The starting design is a helical minibinder of 74 residues. It lays its second and third helices across the strands and a short helix of its target, a bacterial peptidase A2 domain-containing protein.

Target sequence: MELSRVSGRLTGPTGRSERVELLVDTGATLLVIPHDLAERLDVAPLRTQPVVIAGGQRDIWPVGEVRLAVNGQEVTTPCFIAPGGPALLGAVALESLFLAVDPVARRLIPVEGFVG

Starting binder sequence: ESLIEKIVKSVDEMLKEAGGFSPRARKMLNFYAKEVYKMAKDAEKNGGKGLEELEHMFNYFKRFFESEKEKAKQ

The predicted pose of the binder on its target:
Amino acid sequence: MELSRVSGRLTGPTGRSERVELLVDTGATLLVIPHDLAERLDVAPLRTQPVVIAGGQRDIWPVGEVRLAVNGQEVTTPCFIAPGGPALLGAVALESLFLAVDPVARRLIPVEGFVG
Amino acid sequence: ESLIEKIVKSVDEMLKEAGGFSPRARKMLNFYAKEVYKMAKDAEKNGGKGLEELEHMFNYFKRFFESEKEKAKQ
Repeated sequence: MELSRVSGRLTGPTGRSERVELLVDTGATLLVIPHDLAERLDVAPLRTQPVVIAGGQRDIWPVGEVRLAVNGQEVTTPCFIAPGGPALLGAVALESLFLAVDPVARRLIPVEGFVG
Repeated sequence: ESLIEKIVKSVDEMLKEAGGFSPRARKMLNFYAKEVYKMAKDAEKNGGKGLEELEHMFNYFKRFFESEKEKAKQ
């Protein structure tokens, strides 16, 4: 049940902004954006990260940061800059937005944070 | 000529061809080139360990370069 689509807004550090369709994918560690979108939003790579992609293949992808707004929640979050493909809403971004997948309703719902 | 030397030469040549890219694209390309050079140096230092990472980063660099080259034709 892990794939659903949500509309989000991505804003880069210089104020450039685009509305995007995000595929919800809790199997992805970070928000994933394709390199063309990163370029348009002035999202710079800050470092590289070894990754394991679908099928178990190893790769290395750049990591940047971007402001993400979904369902009235907004956060600055790290993102993978993928060579291509769709934008993915991954686990770290969902946790940072305090949103969870409701598997019955098939939508994102707000959740509480924990402080311990 | 080693694989590492071939990779570095290829990056050098591609950077020379990037003059027509946007400032944004050149900035990203330069970052990726620096990562390739760093990984190449590490692979030479470590007796070829890290060659797989180097090849992955070089493939990323090439895909980015070719994508930007195609955009520059338009």

At the center, binder M28, F31, Y32 and Y60 cover a largely nonpolar patch around target P45 and P62. On one side, binder M39, H56 and M57 gather around target I60. On the other, binder R24, E68 and K71 face an acidic stretch formed by target D36, E39 and D42.

All structures and binding changes described here are computed predictions, untested by experiment. Each variant is compared with the parent sequence, the best design up to that point, and mutations always refer to the binder.

## Variant 1

What does A25→S + Y32→L + K41→R do? Y32 rests on target P45 and P62, A25 grazes target E39, and K41 has no lasting contact.

Result: Predicted binding is unchanged, and the parent sequence stays. The smaller L32 only brushes target P62, while binder F31 picks up target T48 and binder Y60 picks up target A82. These gains may offset the lost packing.

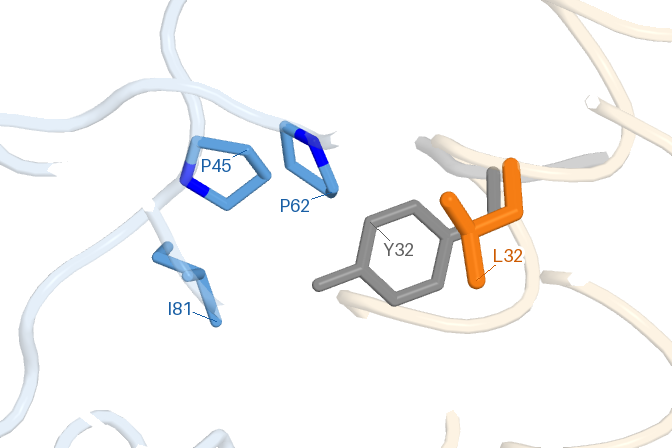
Y32→L near target P45, P62 and I81, with the old side chain gray, the new one orange and target residues blue. Throughout, dashed lines are the polar contacts of just the one model drawn; the text goes by what most predictions agree on, which may be fewer bonds.

## Variant 2

Binder S67 lies just within reach of target H35 and D36. What follows from S67→D?

Result: The mutation is predicted to be advantageous and is carried forward. D67 packs against target H35 and hydrogen bonds to it. The carboxylate probably reaches the histidine ring better than serine's short hydroxyl side chain does.

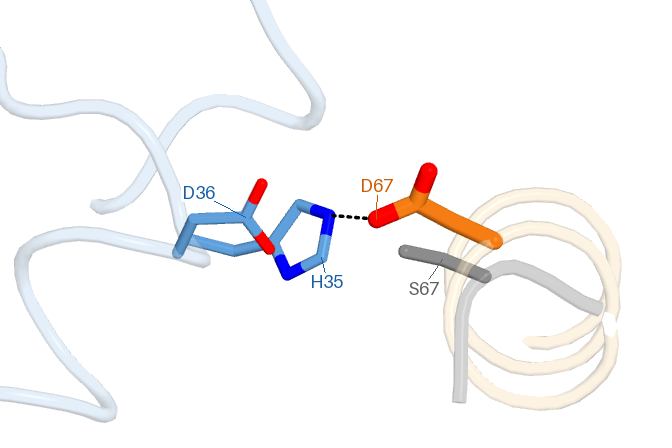
S67→D beside target H35 and D36.

## Variant 3

How does E52→D + Y60→G fare? E52 has no steady partner, while Y60 lies against target W61, P62 and P83 and hydrogen bonds to the backbone of target I81.

Result: The pair is predicted to be severely damaging and is dropped. No reliable bound arrangement emerges. Y60→G is the likelier cause, since glycine removes both ring and hydroxyl and is unfavorable in a helix, but the mutations are not separated.

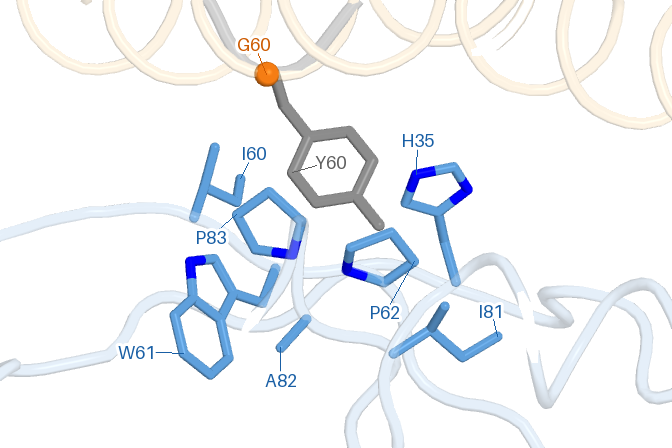
Y60→G, overlaid on the parent's pose, with target W61, P62, I81 and P83.

## Variant 4

Binder M28 touches target E39 and P45, and binder E68 sits near the like charges of target D36 and E39. What happens with M28→E + E68→I?

Result: This variant is predicted to bind more weakly and is set aside. E28 hydrogen bonds to target H35 and still touches P45, while I68 makes no steady contact. Placing a charge against the nonpolar patch may cost more than is gained by easing repulsion at position 68.

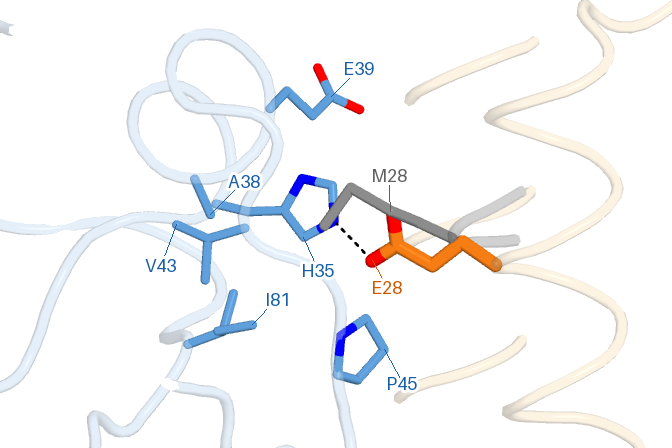
M28→E among target H35, E39 and P45.

## Variant 5

What comes of the charge-preserving pair K38→R + E53→D? K38 has no regular contact, and E53 only skims target I60.

Result: Predicted binding is improved, and both mutations join the parent sequence. D53 now packs against target I60, which binder M57 leaves, and R38 grazes target T48. The shorter acid may fit this edge more snugly, although either mutation could be responsible.

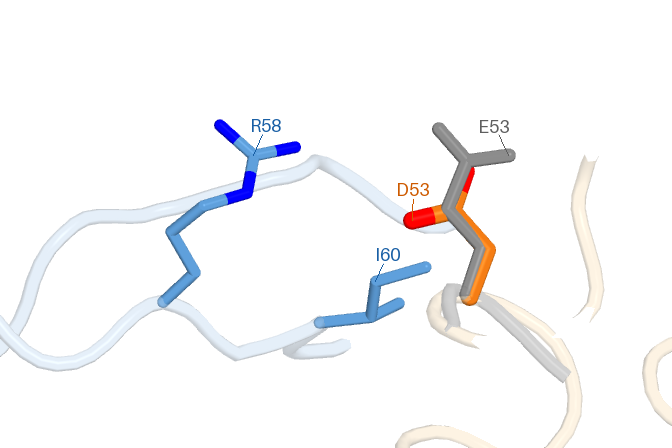
E53→D next to target R58 and I60.

## Variant 6

Binder R24 forms a salt bridge with target D42 but lies near the positive target R16, and binder F31 covers target P45, L46 and R47. What is the effect of R24→E + F31→W?

Result: The pair is predicted to destabilize the complex and is not kept. E24 pairs with target R16 in place of D42. W31 extends to target T48, which loses its hydrogen bond to binder E35. The exchanged salt bridge may be a poor trade, or the larger ring may crowd its neighbor.

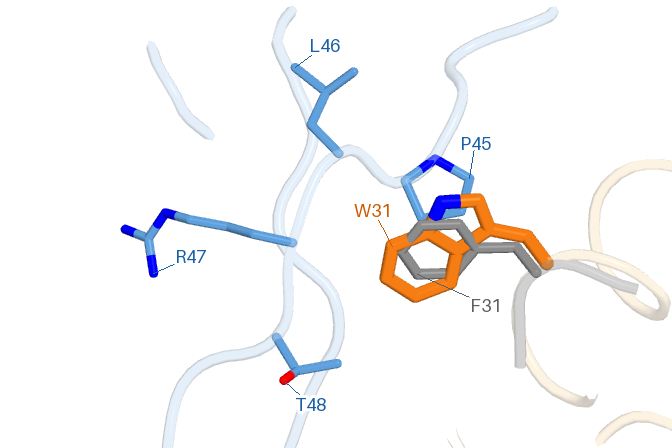
F31→W against target P45, L46, R47 and T48.

## Variant 7

Where does A43→V + D53→E + H56→I lead? A43 has no steady contact, and D53 touches target I60. H56 lies along target R58, D59 and I60, with a hydrogen bond to the R58 backbone.

Result: Predicted binding is sharply reduced, with no dependable placement of the binder, so the parent sequence stands. Valine and isoleucine branch close to the backbone and may strain the helices, while D53→E reverses an adopted mutation. Their individual shares are unknown.

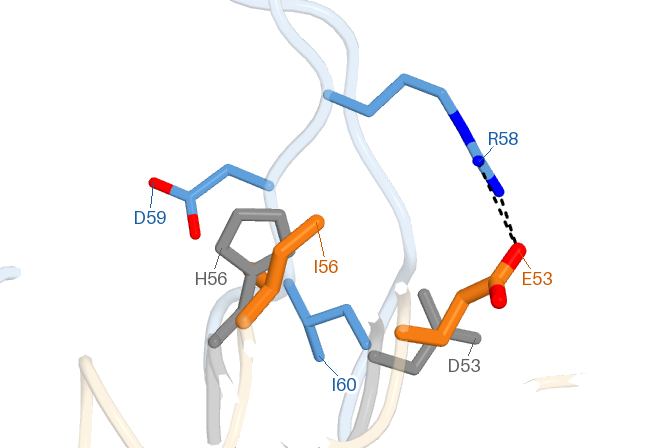
H56→I and D53→E with target R58, D59 and I60.

## Variant 8

Binder M28 contacts target E39 and P45, and binder Y32 contacts target P45 and P62. How does the interface respond to M28→S + Y32→W?

Result: The variant is predicted to bind far more weakly and is discarded. It yields no trustworthy complex to inspect. Serine plausibly strips away nonpolar packing that a bulky tryptophan one turn along cannot replace.

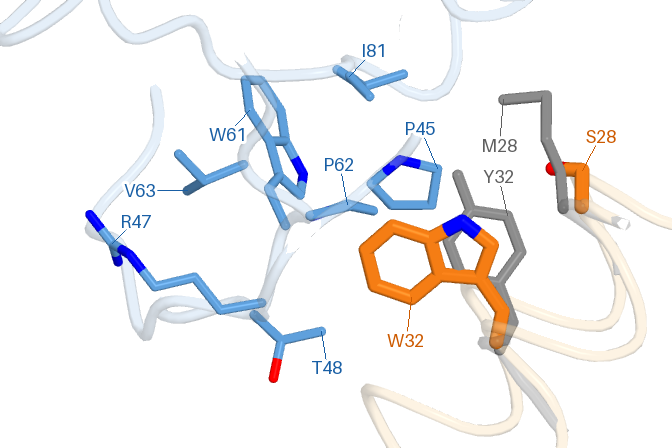
Y32→W and M28→S, overlaid on the parent's pose, near target P45, P62 and I81.

## Variant 9

Binder D53 rests against target I60. What does an aromatic ring do here, in D53→Y?

Result: This single mutation is predicted to be highly damaging and is rejected. The binder can no longer be placed with confidence. Both aspartate and glutamate have been accommodated here, so the site may prefer an acid near target R58, or lack room for a ring.

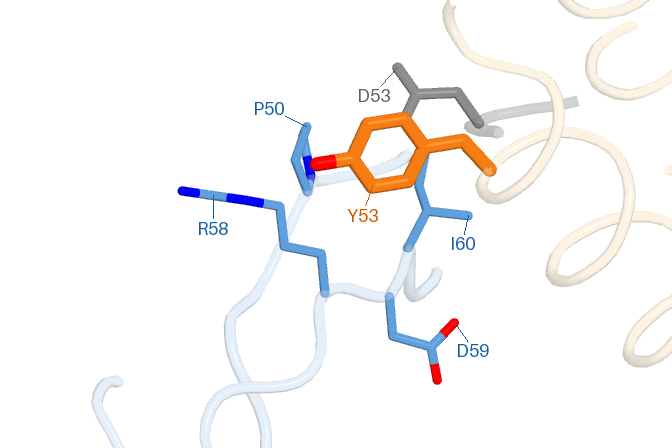
D53→Y near target P50, R58 and I60.

## Variant 10

What should we expect of H56→L + E68→K? H56 packs along target R58 to I60 and hydrogen bonds to the backbone there, while E68 faces target D36 and E39.

Result: Together they are predicted to stabilize the complex, and both are adopted. K68 forms salt bridges with both target acids. L56 keeps the packing without the hydrogen bond, and binder D53 gains a salt bridge to target R58. Turning repulsion into attraction is a plausible explanation, though the leucine may contribute too.

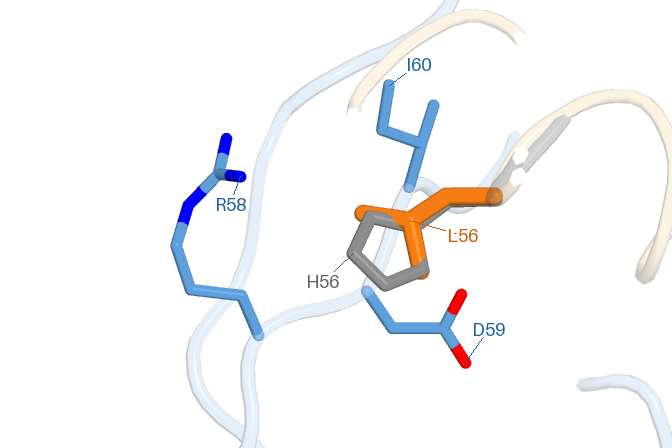
H56→L alongside target R58, D59 and I60.

## Variant 11

Binder M28 now leans on target E39, and binder M39 on target I60. What if both become aromatic, through M28→F + M39→Y?

Result: The pair is predicted to be tolerated, leaving the parent sequence in place. F28 reaches target H35 and P45 as well as E39, and Y39 adds a hydrogen bond to target T48. Losses elsewhere, including a hydrogen bond from binder S22 to target E39, may cancel these gains.

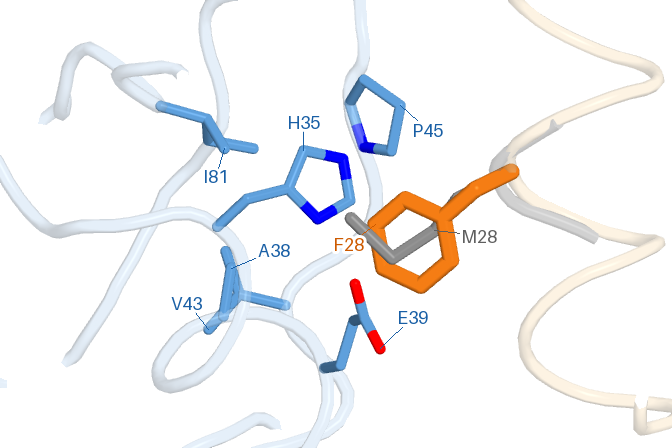
M28→F near target H35, E39 and P45.

## Variant 12

How does A25→L + E35→Q + E52→D turn out? A25 lightly touches target E39, E35 hydrogen bonds to target T48, and E52 by now forms a salt bridge with target R58.

Result: Predicted binding is greatly reduced, and none of the mutations is kept. L25 packs against target E39, but Q35 and D52 scarcely reach their partners, and binder S22 loses its hydrogen bond. The lost polar links probably outweigh the added packing.

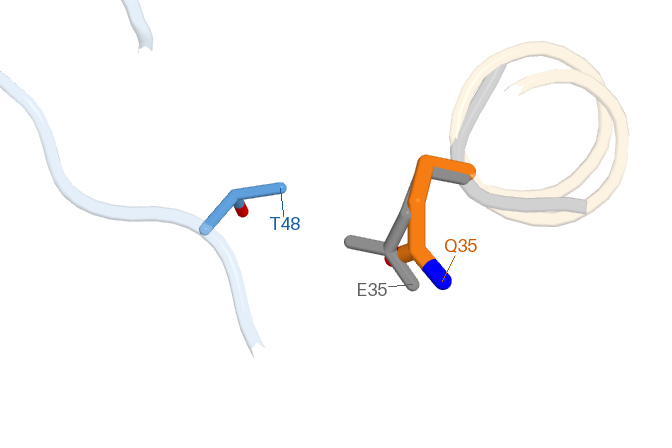
E35→Q beside target T48.

## Variant 13

In the parent sequence, binder M57 sits against target T48. What happens with the similarly sized replacement M57→Q?

Result: It is predicted to destabilize the complex severely, so methionine stays. Q57 makes only glancing contact with target T48 and I60. A polar amide is probably a poor substitute for methionine in this partly nonpolar space.

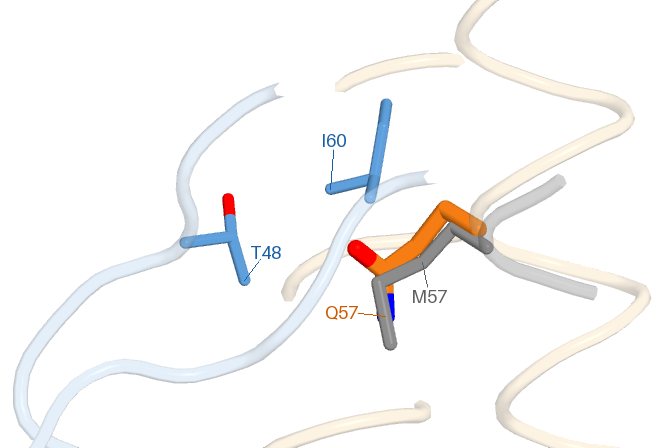
M57→Q with target T48 and I60.

## Variant 14

What does Y32→R do where the binder's tyrosine lies over target P45 and P62?

Result: Much weaker binding is predicted, with no convincing bound structure, and the mutation is dropped. Leucine is tolerated here in variant 1, so the likely problem is a charge on the nonpolar patch more than the missing ring.

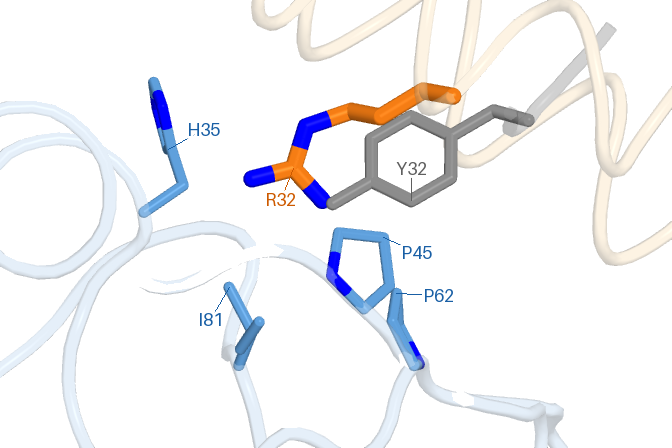
Y32→R near target H35, P45, P62 and I81.

## Variant 15

Binder R38 grazes target T48, binder F64 rests on target H35, and binder K71 pairs with target D36. What follows from R38→D + F64→D + K71→E?

Result: The combination is predicted to be very damaging and is not retained. D64 hydrogen bonds to target H35, but D38 loses contact, and E71 gives up the salt bridge and sits near target E39. Adding negative charge opposite an acidic surface is the probable cost.

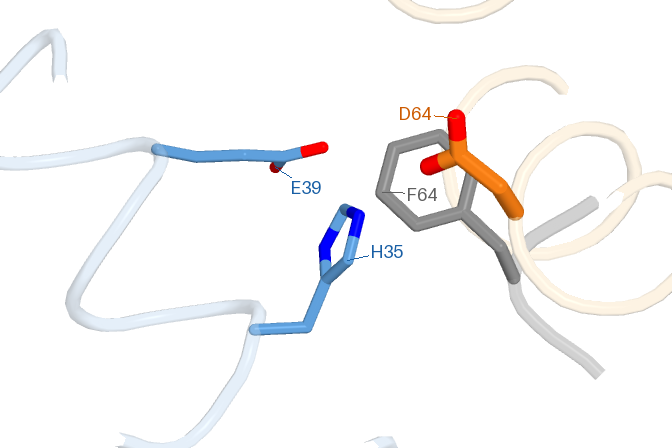
F64→D beside target H35 and E39.

## Variant 16

How does M28→F behave alone, replacing a methionine that touches target E39?

Result: Predicted binding is essentially unchanged, and the parent sequence remains. F28 contacts target H35, E39, V43 and P45. As in variant 11, binder S22, R24 and D67 each give up an interaction, suggesting that the ring trades some contacts for others.

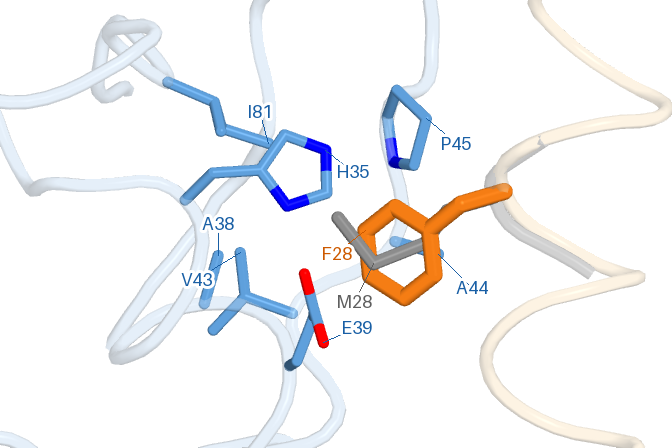
M28→F among target H35, E39, V43 and P45.

## Variant 17

What comes of R24→K + M28→F + Y32→L? R24 bridges to target D42 and touches target R16 and E39, M28 contacts target E39, and Y32 covers target P45 and P62.

Result: This variant is predicted to bind more tightly, and all three mutations are kept. K24 retains the salt bridge and no longer packs against target R16. F28 now lies on target P45, P62 and I81, while L32 only brushes P62. Neither F28 nor L32 brings a gain in earlier variants, so leucine may be making room for the ring. K24 could also contribute.

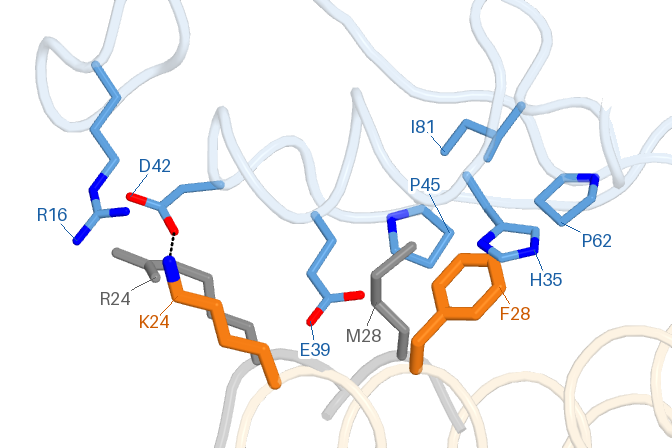
R24→K and M28→F with target R16, D42, P45, P62 and I81.

## The resulting design

Variant 17 is the best design overall and is predicted to bind far more tightly than the start. It carries R24→K + M28→F + Y32→L + K38→R + E53→D + H56→L + S67→D + E68→K.

Final binder sequence: ESLIEKIVKSVDEMLKEAGGFSPKARKFLNFLAKEVYRMAKDAEKNGGKGLEDLELMFNYFKRFFEDKKEKAKQ

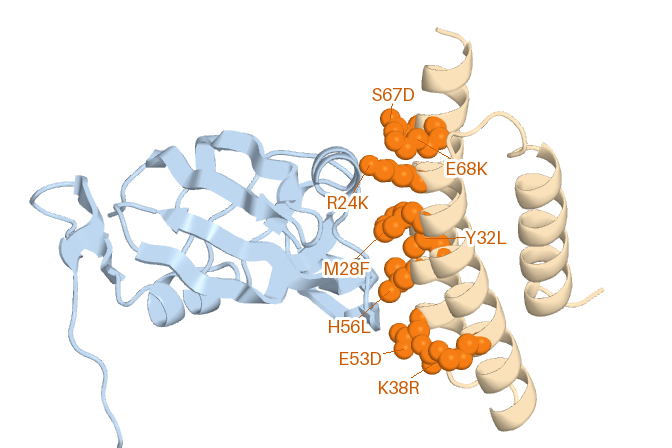
The final complex, with the target pale blue, the binder pale orange and side chains that differ from the start as orange spheres.

## What this target wants

The predictions favor a nonpolar center over target P45 and P62, supplied by binder F28, F31 and Y60, with the tyrosine also hydrogen bonding to the backbone of target I81. Phenylalanine at binder position 28 accompanies a gain only alongside L32 and K24, so neighboring positions are best chosen together.

Around target T48 and I60, the favored binder side chains are the nonpolar M39, L56 and M57, with E35 providing a hydrogen bond. At the edges, the predictions favor complementary charges: binder E52 and D53 toward target R58, and binder K24, K68 and K71 toward the target's acidic stretch. Binder D67 is an exception, an acid favored near target H35 and D36, although its packing on the histidine is absent from the final model.

The clearest things to avoid, each tested alone, are arginine at binder position 32, tyrosine at 53 and glutamine at 57. Combined mutations also argue against removing Y60, weakening the polar links of E35 and E52, or adding acids at binder positions 24, 28, 64 and 71. New contacts do not by themselves improve predicted binding, so each should be weighed against those it displaces.